The starting design is a 92-residue helical minibinder against a small acid-soluble spore protein (thioredoxin-like protein) from Natranaerovirga, possibly a single domain of it. All structures and binding outcomes here come from computation, and none is a measurement.

Target: MSRKEKVQKENTRRVEQLEHLVEAHTRTERHLEQYSNIAAEDQKQHAKELQRKRENQIHNLEHILVTGQHNNEFDE

Starting design: MKKKREEADKEFDKLLKEVLELIKKGLLFLLNGGEDYEEIEEEMKEIDKKLGKFKKNNPEVKKEVKRLMKRFKRYMKLFKKKKKKKKKKKKK

Predicted structure:
Amino acid sequence: MSRKEKVQKENTRRVEQLEHLVEAHTRTERHLEQYSNIAAEDQKQHAKELQRKRENQIHNLEHILVTGQHNNEFDE
Amino acid sequence: MKKKREEADKEFDKLLKEVLELIKKGLLFLLNGGEDYEEIEEEMKEIDKKLGKFKKNNPEVKKEVKRLMKRFKRYMKLFKKKKKKKKKKKKK
């Protein structure tokens, strides 16, 4: 596999990971809104923690894809 | 009320997948060295219109649509930013 093909395969993998993270984040937010009155509090806190982790992962992937660099976090 | 919500959820899922497919197409195009942005930009305008219309017609999922619209607008800004960067590299 050429260098160009390796880069393209990695780009595809990262974009697909981003796609799956955004979909999962969106579905979980809908579930939290629907179940907020009846769900156990520990289940809600677990879901909120997962959502925060997903948001961080989404942000990191977006940054990598835009800059071509691993997570620099120098935005002000 | 429940049934109306379920129908809106199904239609939202379809729209979400359309949005994600376009984002994937655009990002791969940019990352893999594509040069003709006009088709992708037109598709982004069409999706933005669909999102706005869907929000208006489906108040049961308005919050979810607003969040998706905000995220999609972020990706539209990224596409415009990358387009400008690529133009500068072509000019020496």
């Amino acid at each position: 596999m050429s260098r160009k093909e390796k880069v393209q395969k990695e780009n595809t993998r990262r974009v697909e990971q981003l796609e799956h993270l955004v979909e999962a984040h969106t579905r979980t937010e809908r579930h939290l809104e629907q179940y907020s009155n009846i769900a156990a509090e520990d289940q809600k806190q677990h879901a909120k923690e997962l959502q925060r982790k997903r948001e961080n992962q989404i942000h990191n992937l977006e940054h990598i894809l835009v800059t071509g660099q691993h997570n620099n976090e120098f935005d002000e | 009320m429940k049934k109306k919500r379920e129908e809106a959820d199904k239609e939202f899922d379809k729209l979400l997948k359309e949005v994600l497919e376009l984002i994937k197409k655009g990002l791969l195009f940019l990352l893999n060295g594509g040069e003709d942005y006009e088709e992708i930009e037109e598709e982004m305008k069409e999706i933005d219109k669909k999102l706005g219309k869907f929000k208006k017609n489906n108040p049961e999922v308005k919050k979810e649509v607003k969040r998706l619209m905000k995220r999609f607008k972020r990706y539209m800004k990224l596409f415009k930013k990358k387009k400008k960067k690529k133009k500068k590299k072509k000019k020496k």

The binder lays helices 1 and 3 against a largely helical site. On helix 1, Phe12, Leu16, Leu20, Leu27 and Leu28 cover a strip including target Val15, Val22 and Thr26, while Asp13 pairs with target Arg27 and Arg30. Helix 3 offers Arg67 to target Glu29 and Glu33, and Arg74 to target Glu62. Each candidate is compared with the parent sequence, the best design so far. Residues belong to the binder unless marked as the target's.

## Candidate 1

What happens when Leu20Gly/Glu64Asp/Arg71Ala shortens three side chains?

Result: Predicted binding is reduced, and the parent sequence stays. Asp64 gains a salt bridge to target Arg30, but Gly20 and Ala71 both give up packing on target Val22. Uncovering that nonpolar patch may outweigh the new charge pair.

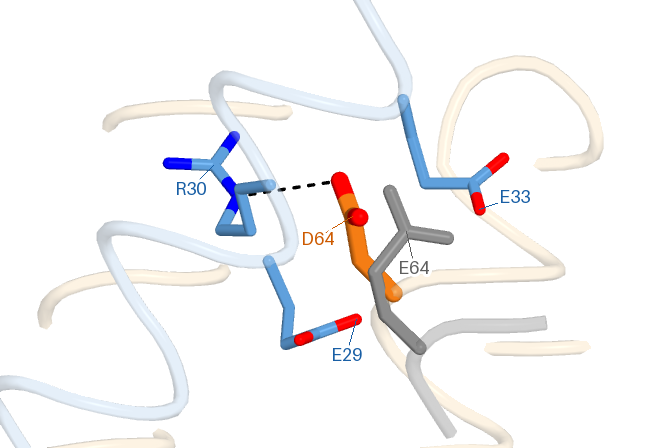
Glu64Asp beside target Glu29, Arg30 and Glu33, with the old side chain gray, the new one orange and target residues blue. Here and below, any dashes link polar atoms that lie close in one sampled model; the discussion ignores those that don't recur across predictions.

## Candidate 2

Does Arg5Glu/Asp9Glu, near the start of helix 1, make a difference?

Result: Predicted binding is essentially unchanged, so neither mutation is kept. Arg5 only grazes target Gln34, leaving little to lose. Glu9 trades a hydrogen bond to that glutamine for packing on target Arg30, which Phe12 relinquishes. The exchanges may cancel.

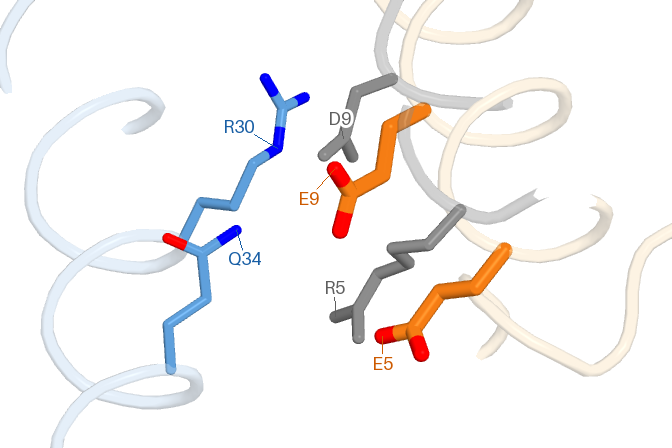
Asp9Glu and Arg5Glu near target Arg30 and Gln34.

## Candidate 3

How does Arg5Tyr/Lys24Leu/Glu64Lys fare?

Result: The predicted effect is strongly negative, and the candidate is dropped. The binder cannot be placed reliably, so its new contacts are unknown. Leucine cannot reproduce the salt bridge from Lys24 to target Glu16, and Lys64 might repel target Arg30, but both explanations are conjecture.

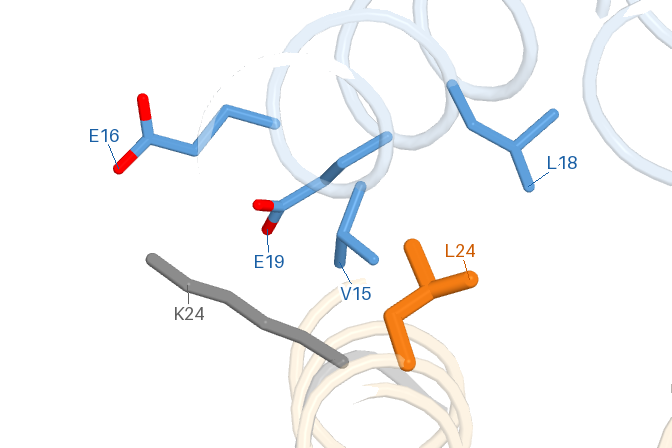
Lys24Leu with target Val15, Glu16, Leu18 and Glu19.

## Candidate 4

What follows from introducing two charges with Asn32Lys/Tyr75Asp?

Result: The pair is expected to hurt and is discarded. Tyr75 rests on target Leu18 and hydrogen-bonds to target Glu62, whereas Asp75 simply puts a negative charge beside that glutamate. Repulsion is a plausible cause, although Lys32 also loses the hydrogen bond to target Asn11.

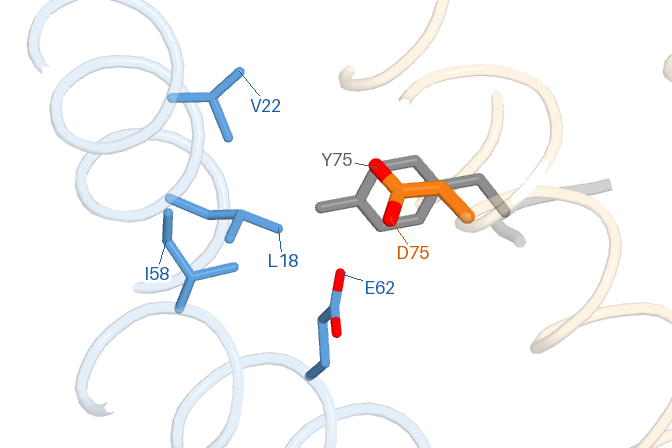
Tyr75Asp among target Leu18, Val22, Ile58 and Glu62.

## Candidate 5

Lys17Pro/Arg74Lys puts proline in helix 1 and swaps one base for another. What is the effect?

Result: The prediction hardly moves, and the parent sequence remains. Lys74 preserves the salt bridge to target Glu62. Pro17 removes a positive charge near target Arg27, a relief that may offset proline's usual strain on a helix.

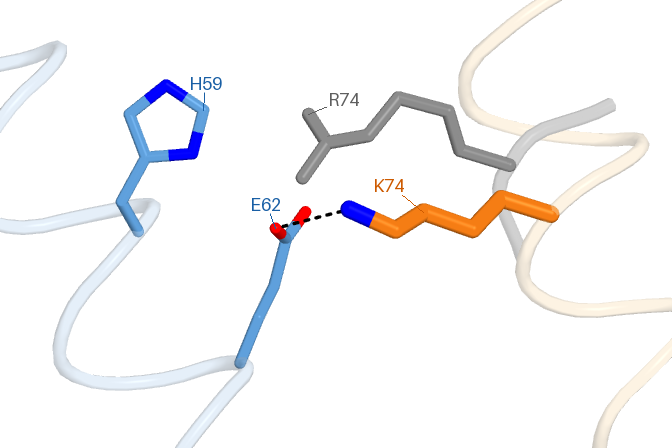
Arg74Lys near target His59 and Glu62.

## Candidate 6

What do the aromatic rings of Leu16Phe/Glu64Tyr bring?

Result: The predicted effect is neutral, and neither is adopted. Phe16 extends beyond target Thr26 to target Val22 and Glu23. Tyr64 replaces a like-charge encounter with target Glu33 by a hydrogen bond. Leu28 slips off target Asn11, but the contacts do not clearly explain why the gains yield nothing.

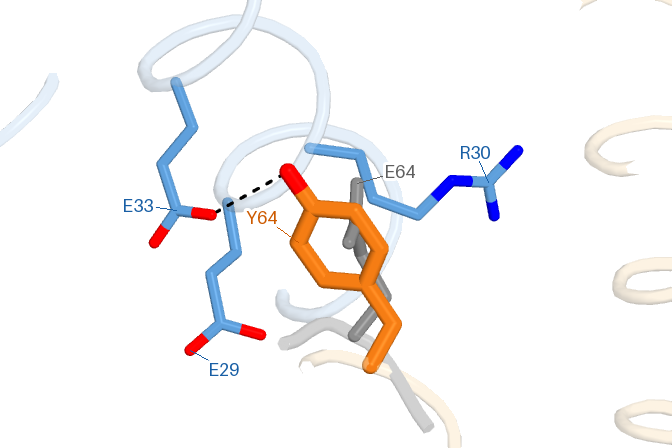
Glu64Tyr with target Glu29, Arg30 and Glu33.

## Candidate 7

What if Asp9Asn/Glu64Val/Tyr75Gly removes two acids and a ring?

Result: Predicted binding is improved, making this the new parent sequence. Asn9 keeps the hydrogen bond to target Gln34 and adds packing and a backbone hydrogen bond at target Arg30. Val64 nestles against target Thr26, Glu29 and Arg30, with no charge to repel target Glu33. Gly75 loses the tyrosine's contacts, so these appear dispensable here. No single mutation can claim the gain.

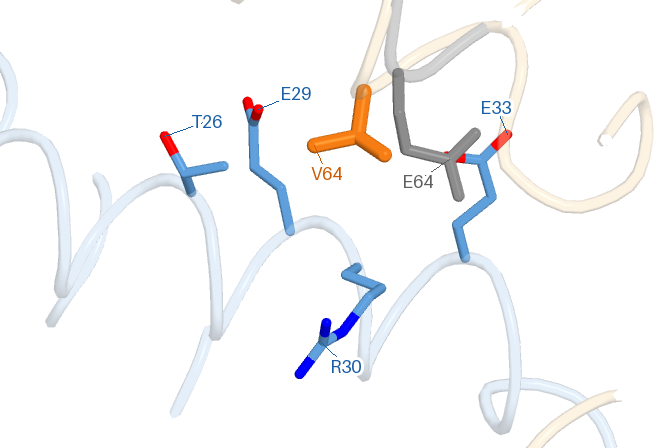
Glu64Val against target Thr26, Glu29, Arg30 and Glu33.

## Candidate 8

How does the complex respond to the branched side chains of Leu31Ile/Arg71Val?

Result: They are predicted to destabilize it greatly and are not kept. Ile31 retains target Asn11 and adds target Leu65. Arg71 lightly brushes target Val22, His25, Ile58 and Glu62, while Val71 reaches only the last. The binder shifts, and Asn9 loses its packing on target Arg30. The arginine may matter more than its faint contacts suggest.

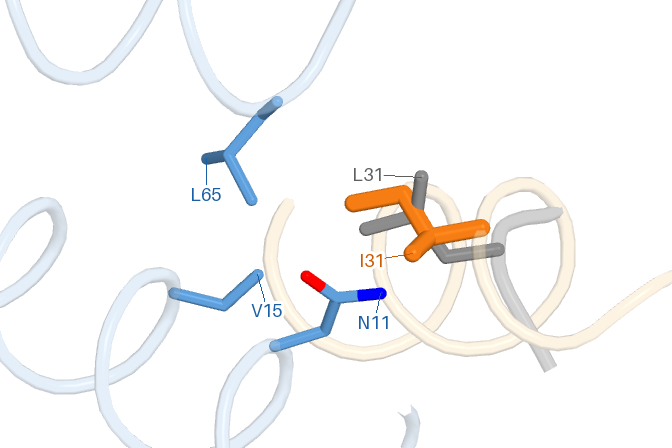
Leu31Ile near target Asn11, Val15 and Leu65.

## Candidate 9

Leu28Trp/Arg67Val enlarges one side chain and shrinks another. Which way does it go?

Result: The predicted effect is negative, so the parent sequence stands. Leu28 fits against target Asn11, Thr12 and Val15, but the bulkier tryptophan only skims the surface. Val67 forfeits salt bridges to target Glu29 and Glu55. Either loss could be responsible.

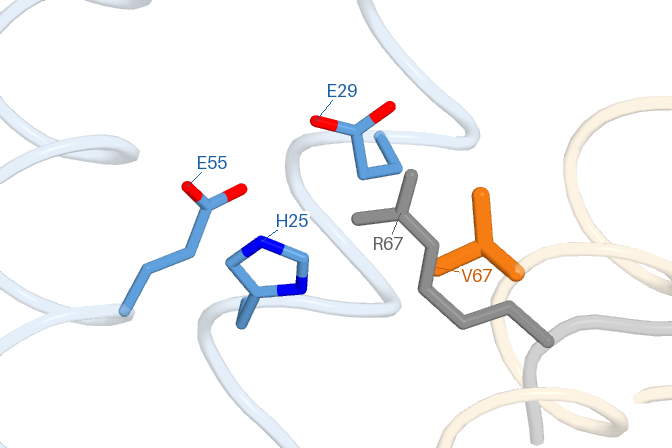
Arg67Val with target His25, Glu29 and Glu55.

## Candidate 10

What about two isoleucines, Phe12Ile/Arg71Ile?

Result: Predicted binding is sharply reduced, and both are set aside. Ile12 still meets target Arg30 but loses target Thr26, which the ring covers. Ile71 settles on target Glu62, and the binder moves again. A second shift following the loss of Arg71 suggests that it helps position the helices.

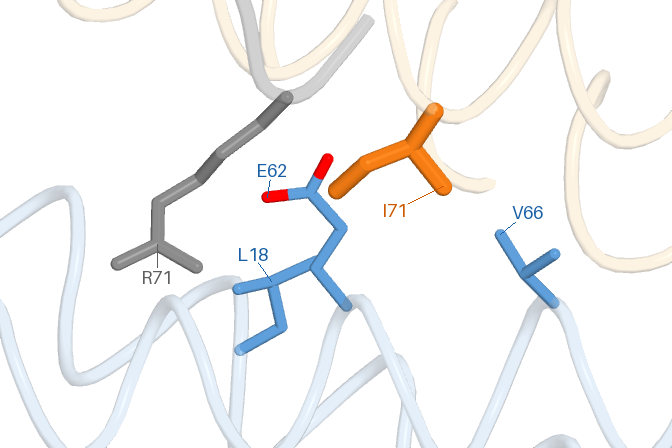
Arg71Ile with target Leu18, Glu62 and Val66, the old binder overlaid on the new pose.

## Candidate 11

What comes of restoring a glutamate and replacing a lysine with Val64Glu/Lys82Met?

Result: The pair is predicted to stabilize the complex and enters the parent sequence. Lys82 has no lasting contact by now, whereas nonpolar Met82 lies on target Leu65 and Val66. Glu64 now packs on target Arg30, Glu33 and Gln34, hydrogen-bonding to the last. Lys63 and Arg67 gain salt bridges to target Glu33. The same glutamate evidently sits differently in its new context, though either mutation may supply the benefit.

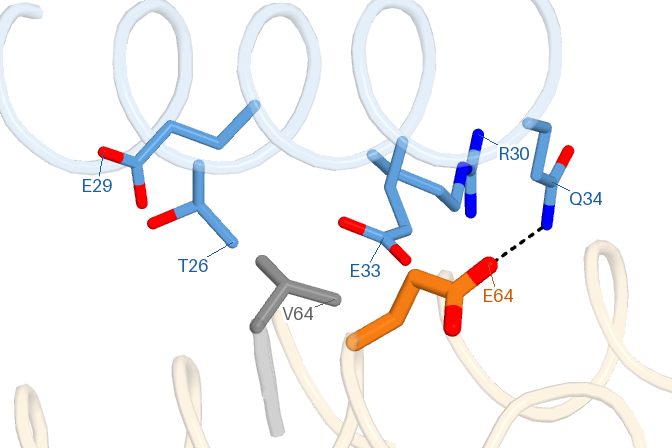
Val64Glu among target Thr26, Glu29, Arg30, Glu33 and Gln34.

## Candidate 12

Does exchanging nonpolar residues in Leu20Val/Val61Leu matter?

Result: Predicted binding stays about level, and the parent sequence is retained. Val20 loses target Val22 but, unlike the earlier glycine, still packs on target Glu19 and Glu23, which may suffice. Loop position 61 scarcely reaches target Gln34 with either side chain.

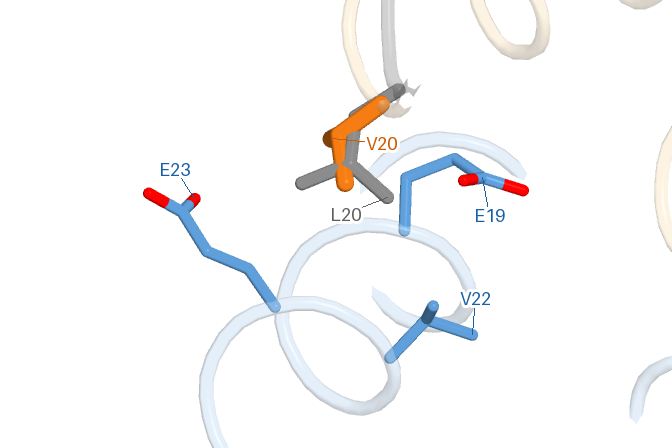
Leu20Val facing target Glu19, Val22 and Glu23.

## Candidate 13

How does Leu27Arg/Val61Ser/Arg71Thr compare?

Result: This set is expected to hurt severely and is dropped. Arg27 brings a charge against nonpolar target Val15 and Leu18, probably at a cost in lost hydration. Thr71 gives up packing on target Val22 and the salt bridge that Arg71 now makes to target Glu55. Ser61 loses only a marginal contact.

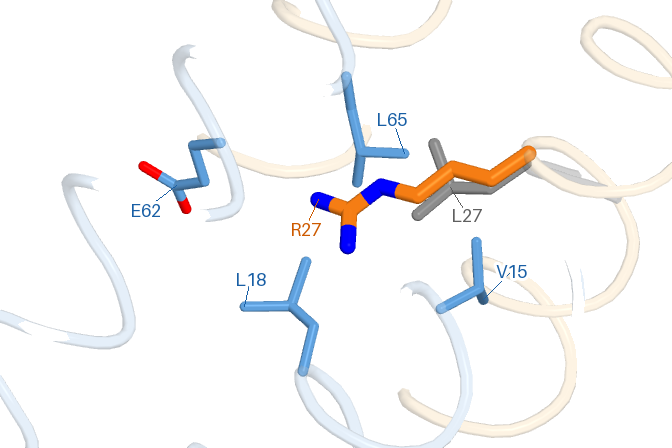
Leu27Arg with target Val15, Leu18, Glu62 and Leu65.

## Candidate 14

What does Glu64Ala/Arg74Met/Met82Trp do along helix 3?

Result: Predicted binding is reduced, leaving the parent sequence in place. Ala64 keeps only target Arg30. Uncharged Met74 cannot form the salt bridges to target Glu55 and Glu62, and Trp82 fails to settle on target Leu65 and Val66. The losses may add up.

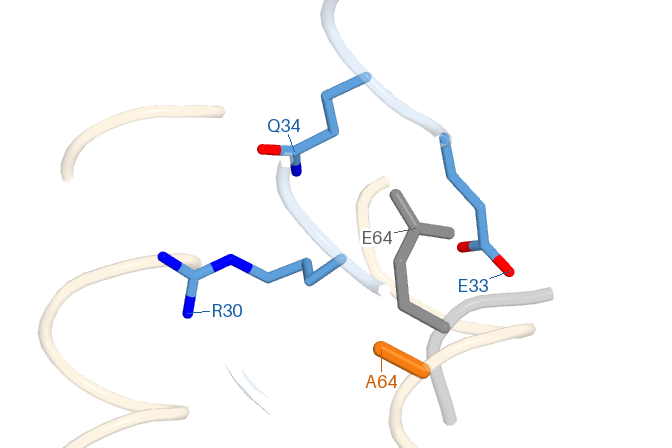
Glu64Ala beside target Arg30, Glu33 and Gln34.

## Candidate 15

Leu31Ile/Asn32His/Lys83Val repeats an earlier mutation in different company. What happens?

Result: The predicted effect is positive, and all three are carried forward. Ile31 keeps target Asn11 and adds packing and a backbone hydrogen bond at target Gln8. His32 only brushes target Gln8 and Thr12, and position 83 has no stable contact before or after. Ile31 offers the most visible explanation, though it is not tested alone. This also points to Arg71Val as the likelier problem in candidate 8.

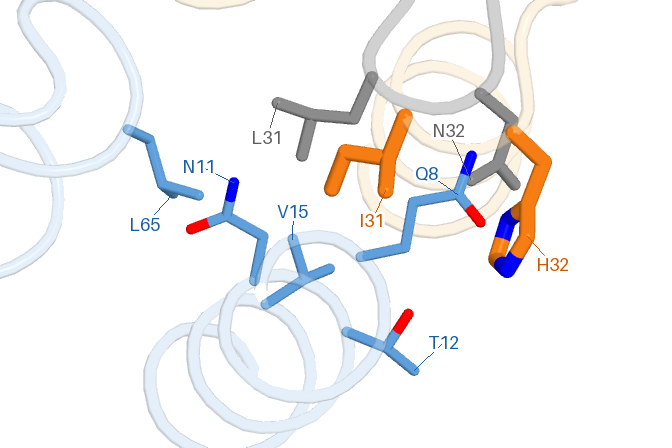
Leu31Ile and Asn32His near target Gln8, Asn11, Thr12, Val15 and Leu65.

## Candidate 16

What is the effect of adding positive charge with Phe12Arg/Glu21Lys/Glu64Lys?

Result: The combination is predicted to destabilize the complex heavily and is discarded. Arg12 replaces ring packing with a like charge beside target Arg30. Lys64 loses the glutamate's contacts except for a trace at target Glu33, and Asn9 comes away from target Arg30. Lys21 removes a like-charge pairing with target Glu19, apparently too little to compensate.

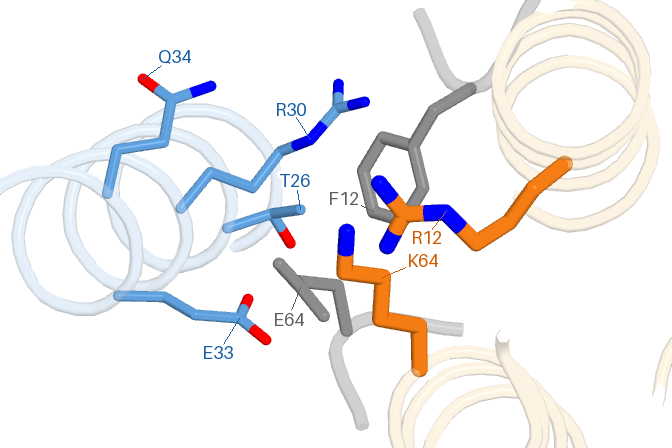
Glu64Lys and Phe12Arg around target Thr26, Arg30, Glu33 and Gln34.

## Candidate 17

Where does His32Phe/Glu60Ile/Lys70Ala lead?

Result: Predicted binding is effectively unchanged, so the parent sequence stays. Phe32 packs more firmly on target Gln8, but this edge contact seems to count for little. Positions 60 and 70 have no persistent target contact in either version.

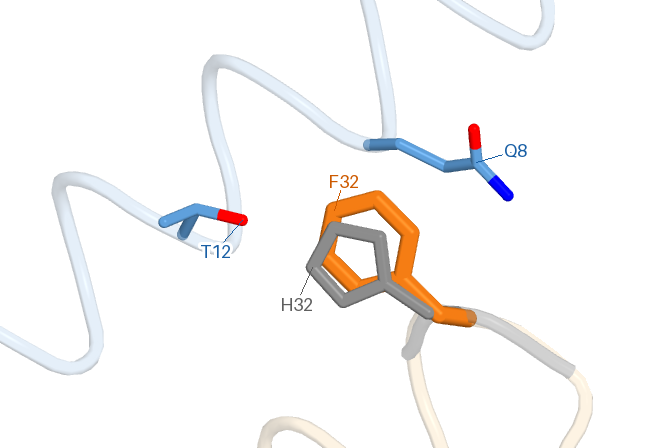
His32Phe beside target Gln8 and Thr12.

## The final design

Candidate 15 is the best overall, with predicted binding greatly improved over the start and a confidently modelled interface. It carries Asp9Asn/Leu31Ile/Asn32His/Tyr75Gly/Lys82Met/Lys83Val, with position 64 back at glutamate.

Final design: MKKKREEANKEFDKLLKEVLELIKKGLLFLIHGGEDYEEIEEEMKEIDKKLGKFKKNNPEVKKEVKRLMKRFKRGMKLFKKMVKKKKKKKKK

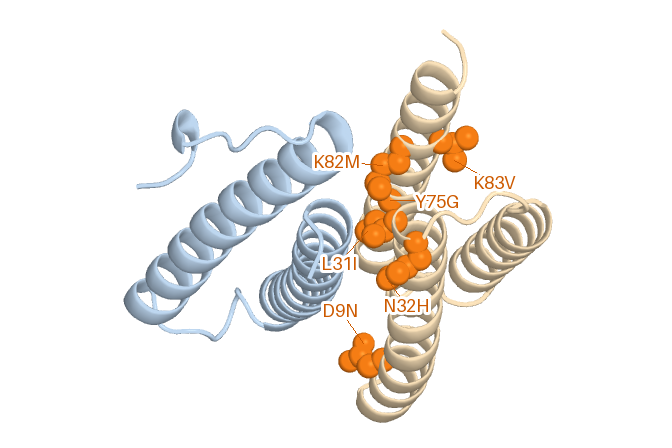
The whole final complex, with the target pale blue, the binder pale orange and side chains that differ from the start as orange spheres.

## What this target wants

Because mutations are tested in groups, these preferences are inferences. Along helix 1, the predictions favor a nonpolar stripe: Phe12 over target Thr26 and Arg30, leucine or phenylalanine at 16, leucine or valine at 20, Leu27 and Leu28 on target Val15, and Ile31 by target Gln8 and Asn11. Polar partners complete it, with Asn9 at target Arg30 and Gln34, Asp13 at target Arg27 and Arg30, and Lys24 at target Glu19.

On helix 3, they favor long basic side chains. Lys63, Arg67, Arg71 and Arg74 meet the acidic run of target Glu29, Glu33, Glu55 and Glu62. Lysine appears acceptable at 74, but every candidate that replaces Arg71 has reduced predicted binding. Position 64 accommodates glutamate, valine or tyrosine depending on context, while Leu78 and Met82 cover target Leu65.

The predictions disfavor positive charge at 12 or 64 beside target Arg30, an acid at 75 beside target Glu62, arginine at 27, tryptophan at 28 or 82, and short side chains at 67 or 71.